# Side-chain changes in a minibinder against a clostridial transcriptional regulator

The target was the anaerobic benzoate catabolism transcriptional regulator from Clostridia.

Target sequence: MEYFEILGIIVCEMRKEKKMSRKTLAMETGYSSTQIGRLERGKIKNPAYKMIAEIENVLDINMRSEIENFANKSDDKIAGIYKN

Starting binder sequence: SAELEYIVNNIMDDYSDYLISKGAISEAEAAVAEQKAEAEISKALSEAVSKGITDYDSLAKIGIDIMNKYFPGIDPKVSEEARKLIVKEYEALN

Computed backbone of the complex, before any changes:
């Protein structure tokens, strides 16, 4: 799974956890709903640092930590499948 | 009503992604439909509430009917399940 695909999953999951629509995230970050949708679908291969920073601010998350948490959950899930 | 708009828009985002994944609409088509639907839903729900319509089923129907207008070809069963979900989530928040 590519880094930008993981990033899109995290944005979608954290946005929903905050009870936030894609439109609201777009409005709060100053990006378009189209750009947010493409990001979440993993269609933006090299997301701009500024785009990610704005999303971090609005969602009140640390993206590096969220990517690390995603990787740990994925490793645990994969390891569990093989051990069972 | 702001809470209802959030629920409707979130369901619309998921539904749009589903249609894109099936190749039923393009990303560009989805973006145009979403923008128009979101604007019309916001206005219609505000007008309904200002006229004293507070029934959850009525408000959800307004949102779903507008979604169906801009995403034609939606399976009626999927549309009805979306309406029920809107009512359920709105009741949980209120």
């Amino acid at each position: 799974m590519e880094y930008f695909e993981i990033l899109g999953i995290i944005v979608c999951e954290m946005r929903k956890e905050k009870k936030m629509s894609r439109k609201t995230l777009a409005m709060e970050t100053g990006y378009s709903s189209t750009q947010i949708g493409r990001l979440e679908r993993g269609k933006i291969k090299n997301p701009a640092y500024k785009m990610i920073a704005e999303i971090e601010n609005v969602l009140d998350i640390n993206m590096r930590s969220e990517i690390e948490n995603f990787a740990n959950k994925s490793d645990d899930k994969i390891a569990g499948i093989y051990k069972n | 009503s702001a809470e209802l708009e959030y629920i409707v828009n979130n369901i619309m985002d998921d539904y749009s992604d589903y249609l894109i994944s099936k190749g039923a609409i393009s990303e560009a088509e989805a973006a145009v439909a979403e923008q128009k639907a979101e604007a019309e839903i916001s206005k219609a729900l505000s007008e309904a509430v200002s006229k004293g319509i507070t029934d959850y089923d009525s408000l959800a129907k307004i949102g779903i009917d507008i979604m169906n207008k801009y995403f034609p070809g939606i399976d009626p069963k999927v549309s009805e399940e979306a309406r029920k979900l809107i009512v359920k989530e709105y009741e949980a928040l209120n």

All structures and binding effects described here were computed, not measured.

## Round 1: Glu27Lys/Ala31His/Glu38Ala

In binder helix 2, Glu27 formed salt bridges with target Arg38 and Arg41, while Ala31 and Glu38 only grazed target Thr34 and Lys23, respectively. With Glu27Lys/Ala31His/Glu38Ala, predicted affinity fell sharply from the starting level. No reliable pose emerged. Lysine facing arginines probably introduced repulsion, although its effect was not isolated.

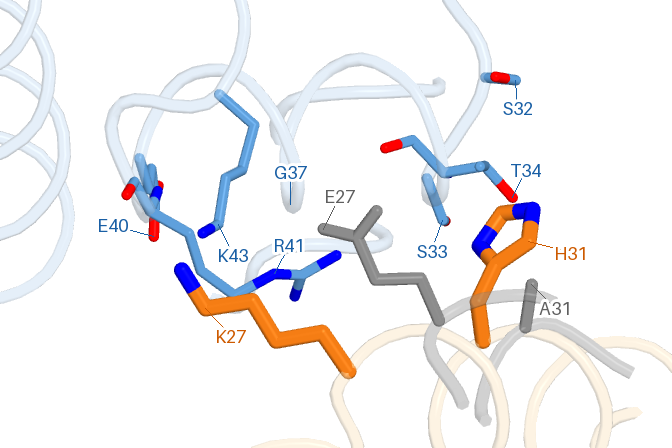
Glu27Lys/Ala31His overlaid on the earlier pose, with old side chains gray, new ones orange and target residues, including Thr34 and Arg41, blue. Throughout, dashed lines are the polar contacts of just the one model drawn; the text counts only contacts that most of the models share.

## Round 2: Asp17Gln/Glu27Pro

Binder Asp17, in helix 1, paired with target Arg22 and Arg41, the latter shared with binder Glu27. Replacing both acids was predicted to be harmless, and the starting design remained the current lead. The binder docked differently, with Gln17 touching target Lys16 and hydrogen-bonding to the Met20 backbone, and Pro27 against target Glu17. The result therefore said little about tolerance in the original pose.

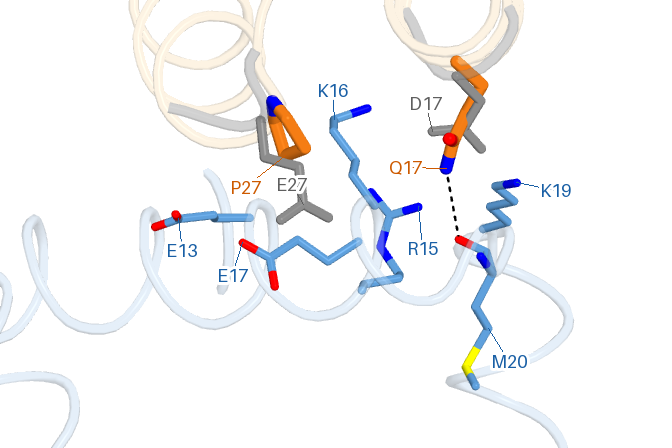
Asp17Gln/Glu27Pro near target Lys16, Glu17 and Met20, with the old binder overlaid on the new pose.

## Round 3: Asp13Leu/Asp17Ser

Binder Asp13, in helix 1, lay against target Arg22 and hydrogen-bonded to its backbone, while binder Asp17 paired with its side chain. Asp13Leu/Asp17Ser was predicted to be very harmful. The binder could not be placed with confidence, possibly because leucine and serine offered that arginine too little polar support.

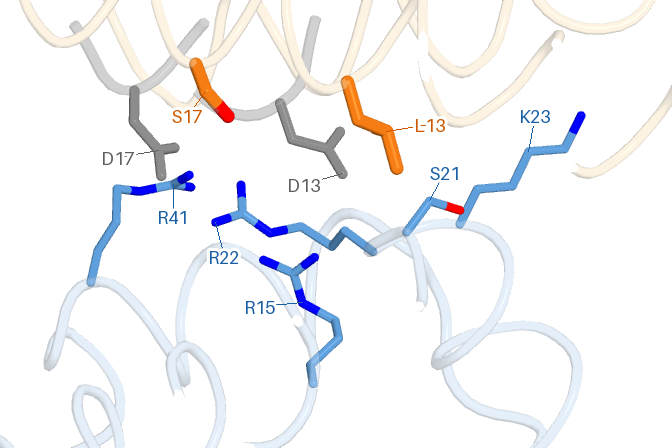
Asp13Leu/Asp17Ser on the earlier pose, near target Arg22 and Arg41.

## Round 4: Asp17Tyr/Ile20Glu

Binder Asp17 and Ile20, a turn apart in helix 1, both contacted target Arg41. Predicted affinity held about steady with Asp17Tyr/Ile20Glu, which was not kept. In a shifted pose, Tyr17 rested against Arg41 and Glu20 formed a salt bridge with it, while binder Asp13 and Glu34 paired with target Arg22. Other acids apparently covered for Asp17.

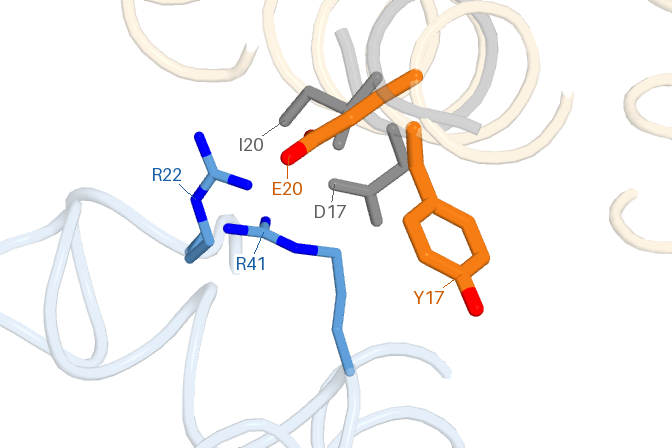
Asp17Tyr/Ile20Glu beside target Arg22 and Arg41.

## Round 5: Asp13Asn/Asp17Leu/Glu38Gln

These changes neutralized binder Asp13 and Asp17, both touching target Arg22, and binder Glu38, at the edge of target Lys23. Predicted affinity fell steeply. No dependable complex was obtained. The combined loss of negative charge plausibly weakened attraction to this basic surface.

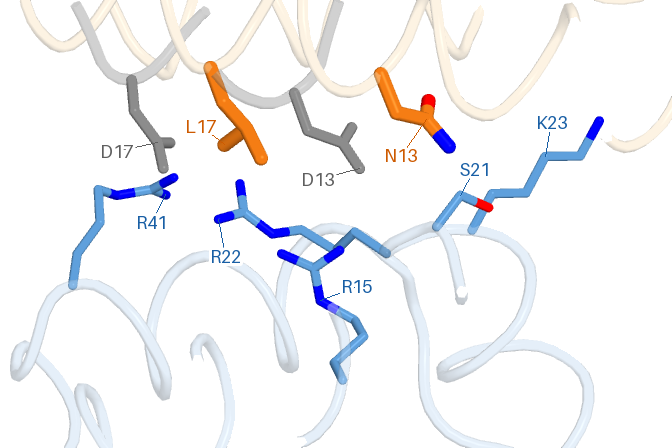
Asp13Asn/Asp17Leu on the earlier pose, near target Arg22, Lys23 and Arg41.

## Round 6: Asp13Ser/Asp17Glu

Of the binder aspartates contacting target Arg22, Asp13 became a smaller serine and Asp17 a longer glutamate. The pair was predicted to be harmful. The pose was uncertain, but keeping a charge at position 17 was evidently insufficient, perhaps because reach also mattered or serine replaced Asp13 poorly.

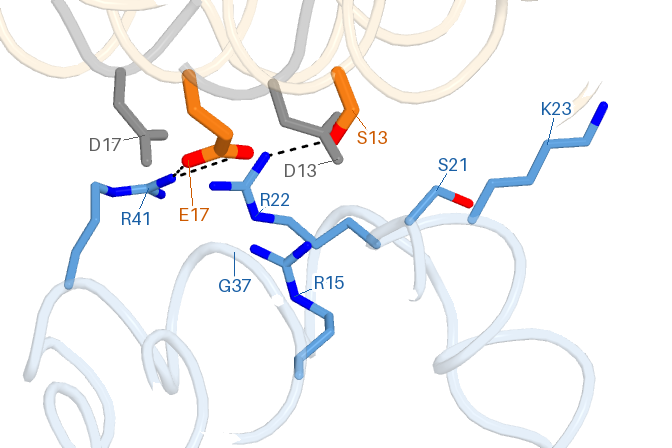
Asp13Ser/Asp17Glu beside target Arg22 and Arg41.

## Round 7: Asp14Gln/Glu38Asp

Binder Asp14, in helix 1, formed a salt bridge with target Lys16, while binder Glu38 scarcely reached target Lys23. With Asp14Gln/Glu38Asp, predicted affinity rose substantially, and the variant became the current lead.

Gln14 lay against Lys16, which now paired with Glu89 of binder helix 4, and Asp38 formed a salt bridge with Lys23. Binder Asn9 gained contact with target Ser21, while binder Asn10 lost its hydrogen bond to target Arg15. Engaging the lysines from helices 2 and 4 may have broadened the interface, but neither change could be credited alone.

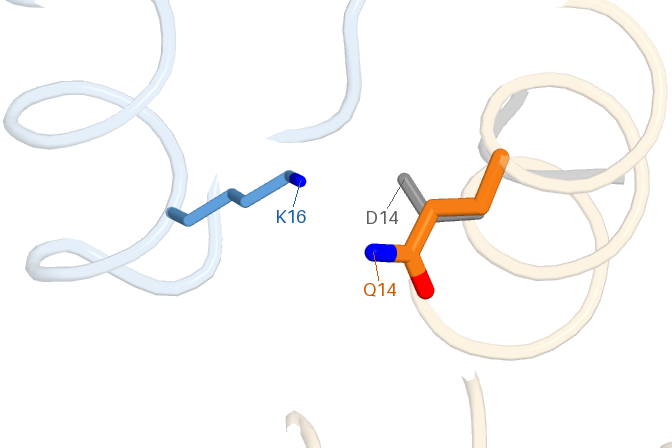
Asp14Gln beside target Lys16.

## Round 8: Asn9His/Ser21Arg

In helix 1, binder Asn9 touched target Ser21 and Lys23, whereas the binder's own Ser21 had no consistent target contact. Asn9His/Ser21Arg was predicted to be harmless but was not carried forward. His9 kept the same partners and Arg21 found none, consistent with the unchanged outcome.

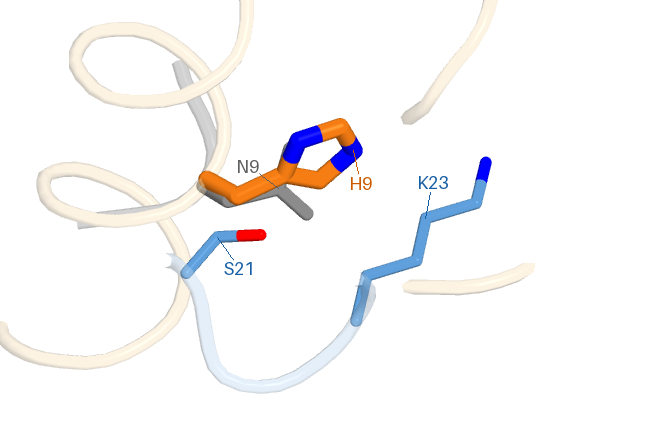
Asn9His beside target Ser21 and Lys23.

## Round 9: Asp13Val/Gln14Arg/Asp17Asn

Binder Asp13 and Asp17 contacted target Arg22, and binder Gln14 lay against target Lys16. Asp13Val/Gln14Arg/Asp17Asn caused a large fall in predicted affinity. The binding mode was unresolved. Removing acids while adding arginine probably made helix 1 a poor match for its positively charged partners.

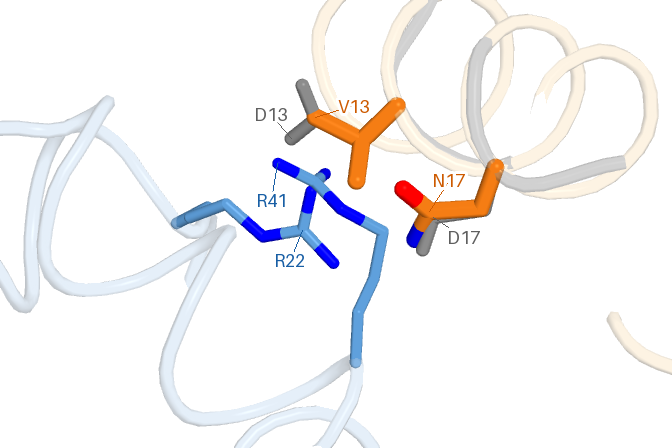
Asp13Val/Asp17Asn on the earlier pose, near target Arg22 and Arg41.

## Round 10: Gln14Lys/Glu27Tyr

Binder Gln14 touched target Lys16, while binder Glu27 paired with target Arg38 and Arg41 and touched Lys43. Predicted affinity fell with Gln14Lys/Glu27Tyr. In a different pose, Lys14 had no stable partner and Tyr27 met target Glu13, Lys16 and Glu17. Repulsion near Lys16 and the lost salt bridges could each have contributed.

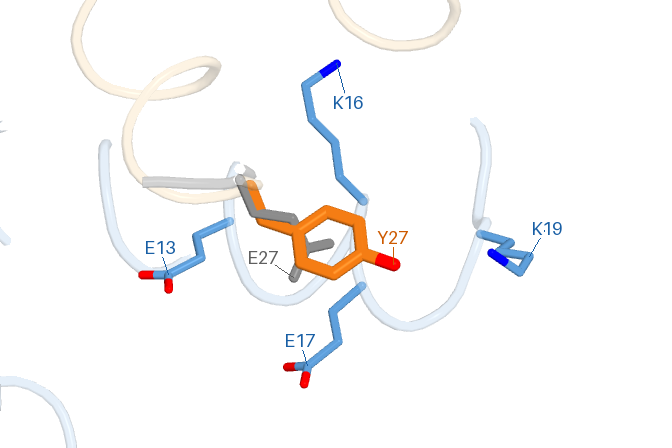
Glu27Tyr near target Glu13, Lys16 and Glu17, with the old binder overlaid on the new pose.

## Round 11: Asn9His/Asp13Asn/Asp38Glu

Binder Asn9 touched target Ser21 and Lys23, Asp13 lay against target Arg22, and Asp38 paired with target Lys23. Asn9His/Asp13Asn/Asp38Glu was predicted to be helpful and gave the new current lead, which retained Gln14.

Each new residue kept its predecessor's partners, so the contacts did not explain the gain. The result did suggest that position 13 needed no charge and that either acid at position 38 could reach Lys23.

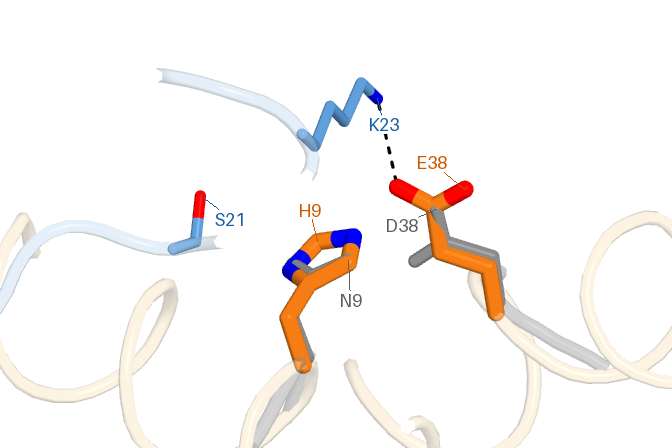
Asn9His/Asp38Glu beside target Ser21 and Lys23.

## Round 12: Ala31Thr/Glu38Ala/Glu89Asp

Binder Ala31 brushed target Thr34, while Glu38 and Glu89 formed salt bridges with target Lys23 and Lys16, respectively. Their joint replacement was predicted to be strongly harmful. No trustworthy pose resulted. Alanine could not pair with lysine, and the shorter Asp89 may have fallen short of its partner.

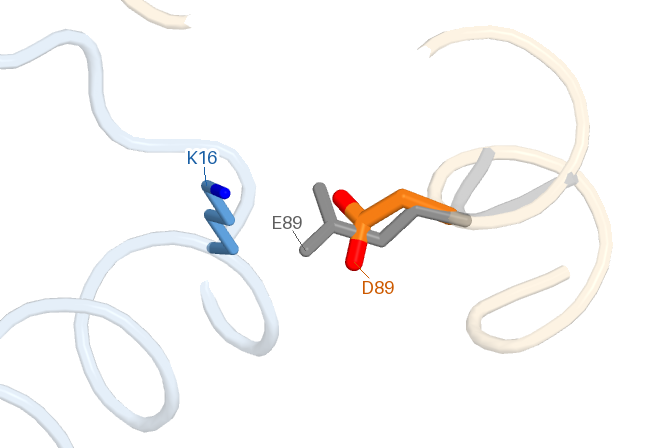
Glu89Asp on the earlier pose, near target Lys16.

## Round 13: Tyr6Glu/Asp17Gln/Leu93Tyr

Tyr6, in binder helix 1, rested on the target loop of Lys19, Met20 and Ser21. Binder Asp17 bridged target Arg22 and Arg41, and Leu93, in binder helix 4, touched target Lys16. Changing all three lowered predicted affinity greatly. Placement was uncertain, with the loss of aromatic packing on the loop one possible cause.

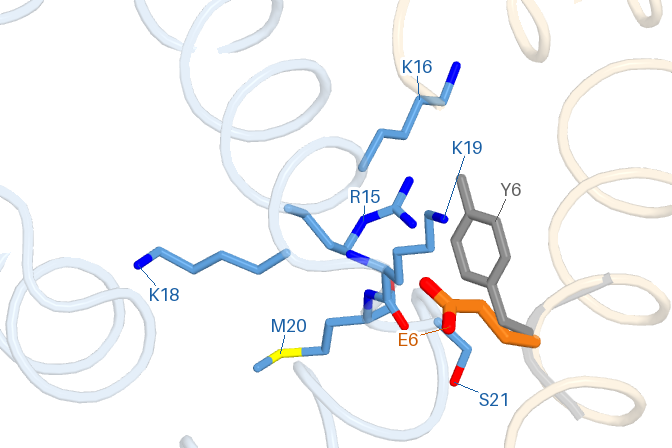
Tyr6Glu on the earlier pose, near target Lys19, Met20 and Ser21.

## Round 14: Asp17Glu/Ala31Met/Glu89Lys

This round lengthened binder Asp17 at target Arg22 and Arg41, enlarged Ala31 near target Thr34, and reversed the charge of Glu89 at target Lys16. The combination was predicted to be very harmful. No convincing complex formed. Repulsion between lysines was a likely contributor, though the larger side chains may also have crowded the interface.

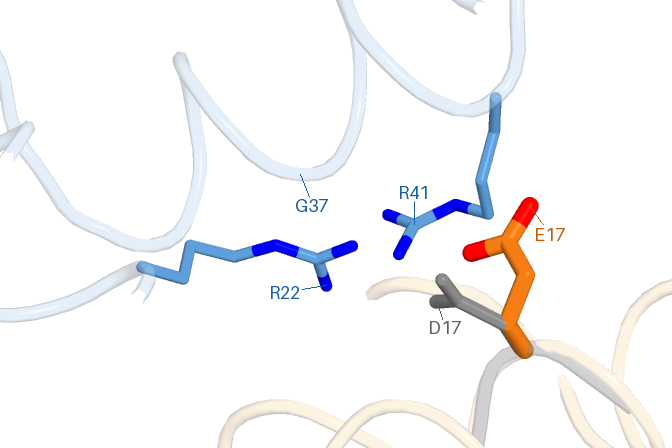
Asp17Glu on the earlier pose, near target Arg22, Gly37 and Arg41.

## Round 15: Tyr6Arg/Glu27Lys/Glu38Met

Binder Tyr6 covered the target loop around Met20, Glu27 paired with target Arg38 and Arg41, and Glu38 with target Lys23. After Tyr6Arg/Glu27Lys/Glu38Met, predicted affinity fell far below that of the current lead. The pose was undetermined. Every change made the binder more positive, which presumably opposed docking on a basic site.

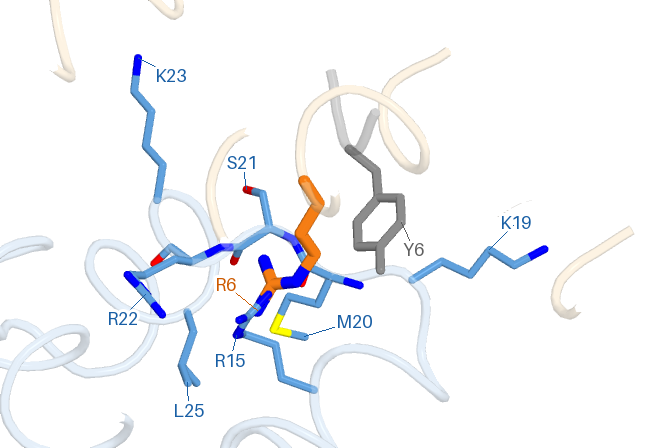
Tyr6Arg on the earlier pose, near target Lys19, Met20 and Ser21.

## Round 16: Tyr6Asp/Asn13Tyr/Glu89Leu

Binder Tyr6, Asn13 and Glu89 contacted the target's Met20 loop, Arg22 and Lys16, respectively. Predicted affinity dropped steeply when they were replaced. The binder relocated, with Asp6 pairing with target Lys45, Tyr13 meeting target Arg38 and Lys43, and Leu89 lacking a regular partner. These contacts apparently did not make up for those lost.

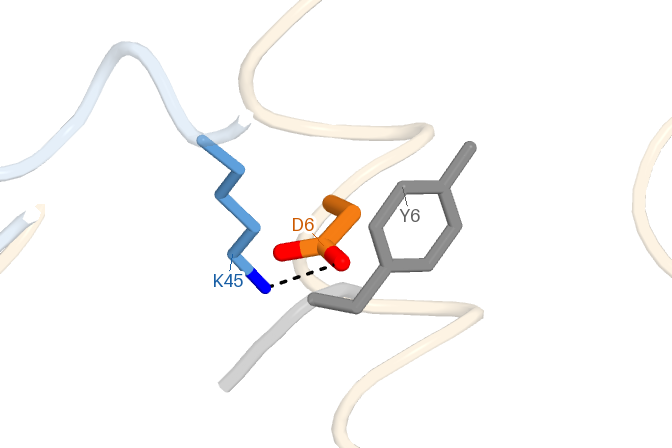
Tyr6Asp near target Lys45, with the old binder overlaid on the new pose.

## Round 17: Glu27Tyr/Glu38Tyr/Leu93Asp

Tyrosines replaced the binder glutamates paired with target Arg38, Arg41 and Lys23, and aspartate replaced Leu93 beside target Lys16. This was predicted to be severely harmful. In another pose, Tyr27 lay along target Lys16, Lys19 and Met20, Tyr38 was unengaged, and Asp93 bridged the arginines. Supplying them with an acid from elsewhere seemed insufficient here.

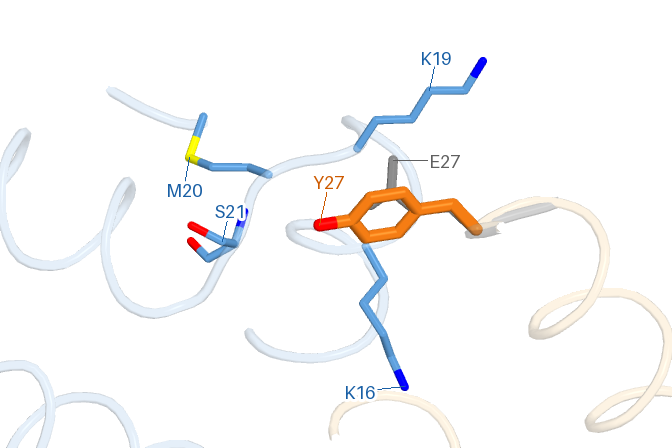
Glu27Tyr near target Lys16, Lys19, Met20 and Ser21, with the old binder overlaid on the new pose.

## Round 18: Asn13Tyr/Glu27Gln

Binder Asn13 touched target Arg22, and binder Glu27 bridged target Arg38 and Arg41. A large fall in predicted affinity followed Asn13Tyr/Glu27Gln. No pose was well supported. Glutamine kept glutamate's size without its charge, suggesting that charge mattered, although the bulk of Tyr13 could also have been responsible.

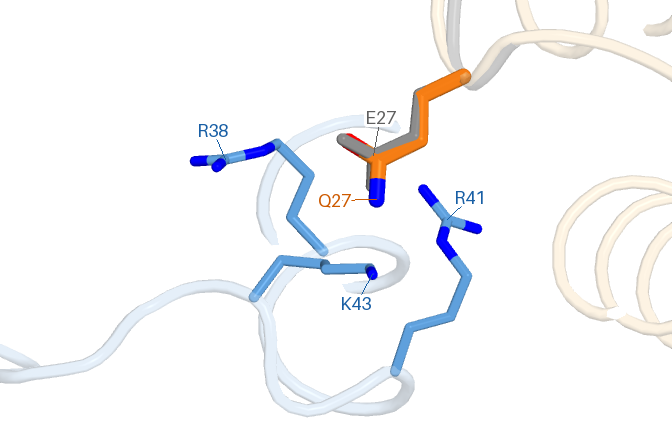
Glu27Gln on the earlier pose, near target Arg38, Arg41 and Lys43.

## Round 19: Glu5Asn/Glu27Asp/Glu89Trp

Glu5, in binder helix 1, hydrogen-bonded to target Ser21, while Glu27 paired with target Arg38 and Arg41, and Glu89 with target Lys16. Glu5Asn/Glu27Asp/Glu89Trp was predicted to be highly harmful. The complex could not be modelled reliably. Shorter reach at positions 5 and 27, or a bulky neutral ring at 89, may have disrupted these polar contacts.

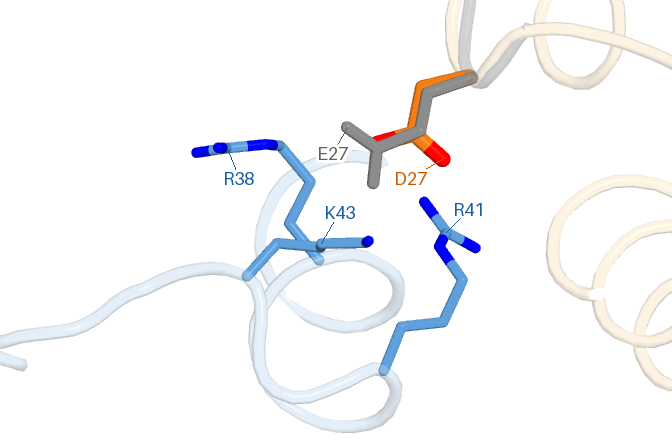
Glu27Asp on the earlier pose, near target Arg38, Arg41 and Lys43.

## Final design: Asn9His/Asp13Asn/Asp14Gln

The best design came from round 11, with predicted affinity far above the start and a confidently modelled interface. It carried Asn9His/Asp13Asn/Asp14Gln, position 38 having returned to glutamate.

Final binder sequence: SAELEYIVHNIMNQYSDYLISKGAISEAEAAVAEQKAEAEISKALSEAVSKGITDYDSLAKIGIDIMNKYFPGIDPKVSEEARKLIVKEYEALN

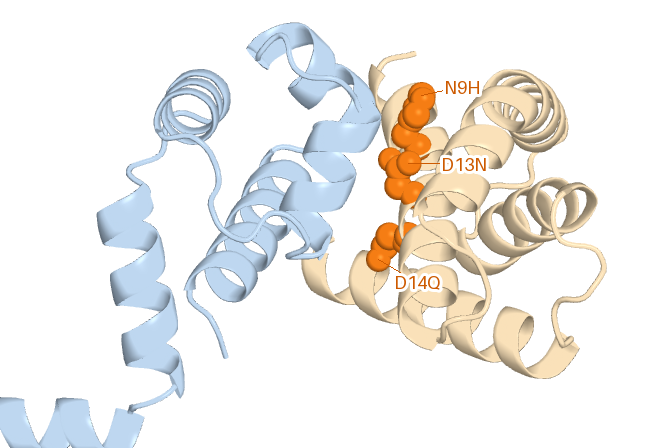
The final complex, with the target pale blue, the binder pale orange and side chains that differ from the start as orange spheres.

## What the predictions favored

The predictions favored well-placed binder acids facing the target's basic residues: Asp17 at Arg22 and Arg41, Glu27 at Arg38 and Arg41, either acid at position 38 for Lys23, and Glu89 at Lys16. Packing came from the binder's aromatic Tyr6 on the target's Lys19–Ser21 loop, and from aliphatic Ile20 and Leu93 against target Arg41 and Lys16. Binder Glu5 and Asn94 added hydrogen bonds to target Ser21 and Lys19.

More negative charge was not always preferred. The best design had polar, largely neutral side chains along helix 1, with His9 at target Ser21 and Lys23, Asn13 at target Arg22, and Gln14 at target Lys16.

Because changes always came in groups, preferences at single positions remained inferences. The predictions disfavored combinations that put positive charge at binder positions 6, 14, 27 or 89, placed hydrophobic or aromatic residues at 13, or removed Tyr6. Replacing Asp17 or Glu27 was tolerated only when the pose moved, and never raised predicted affinity.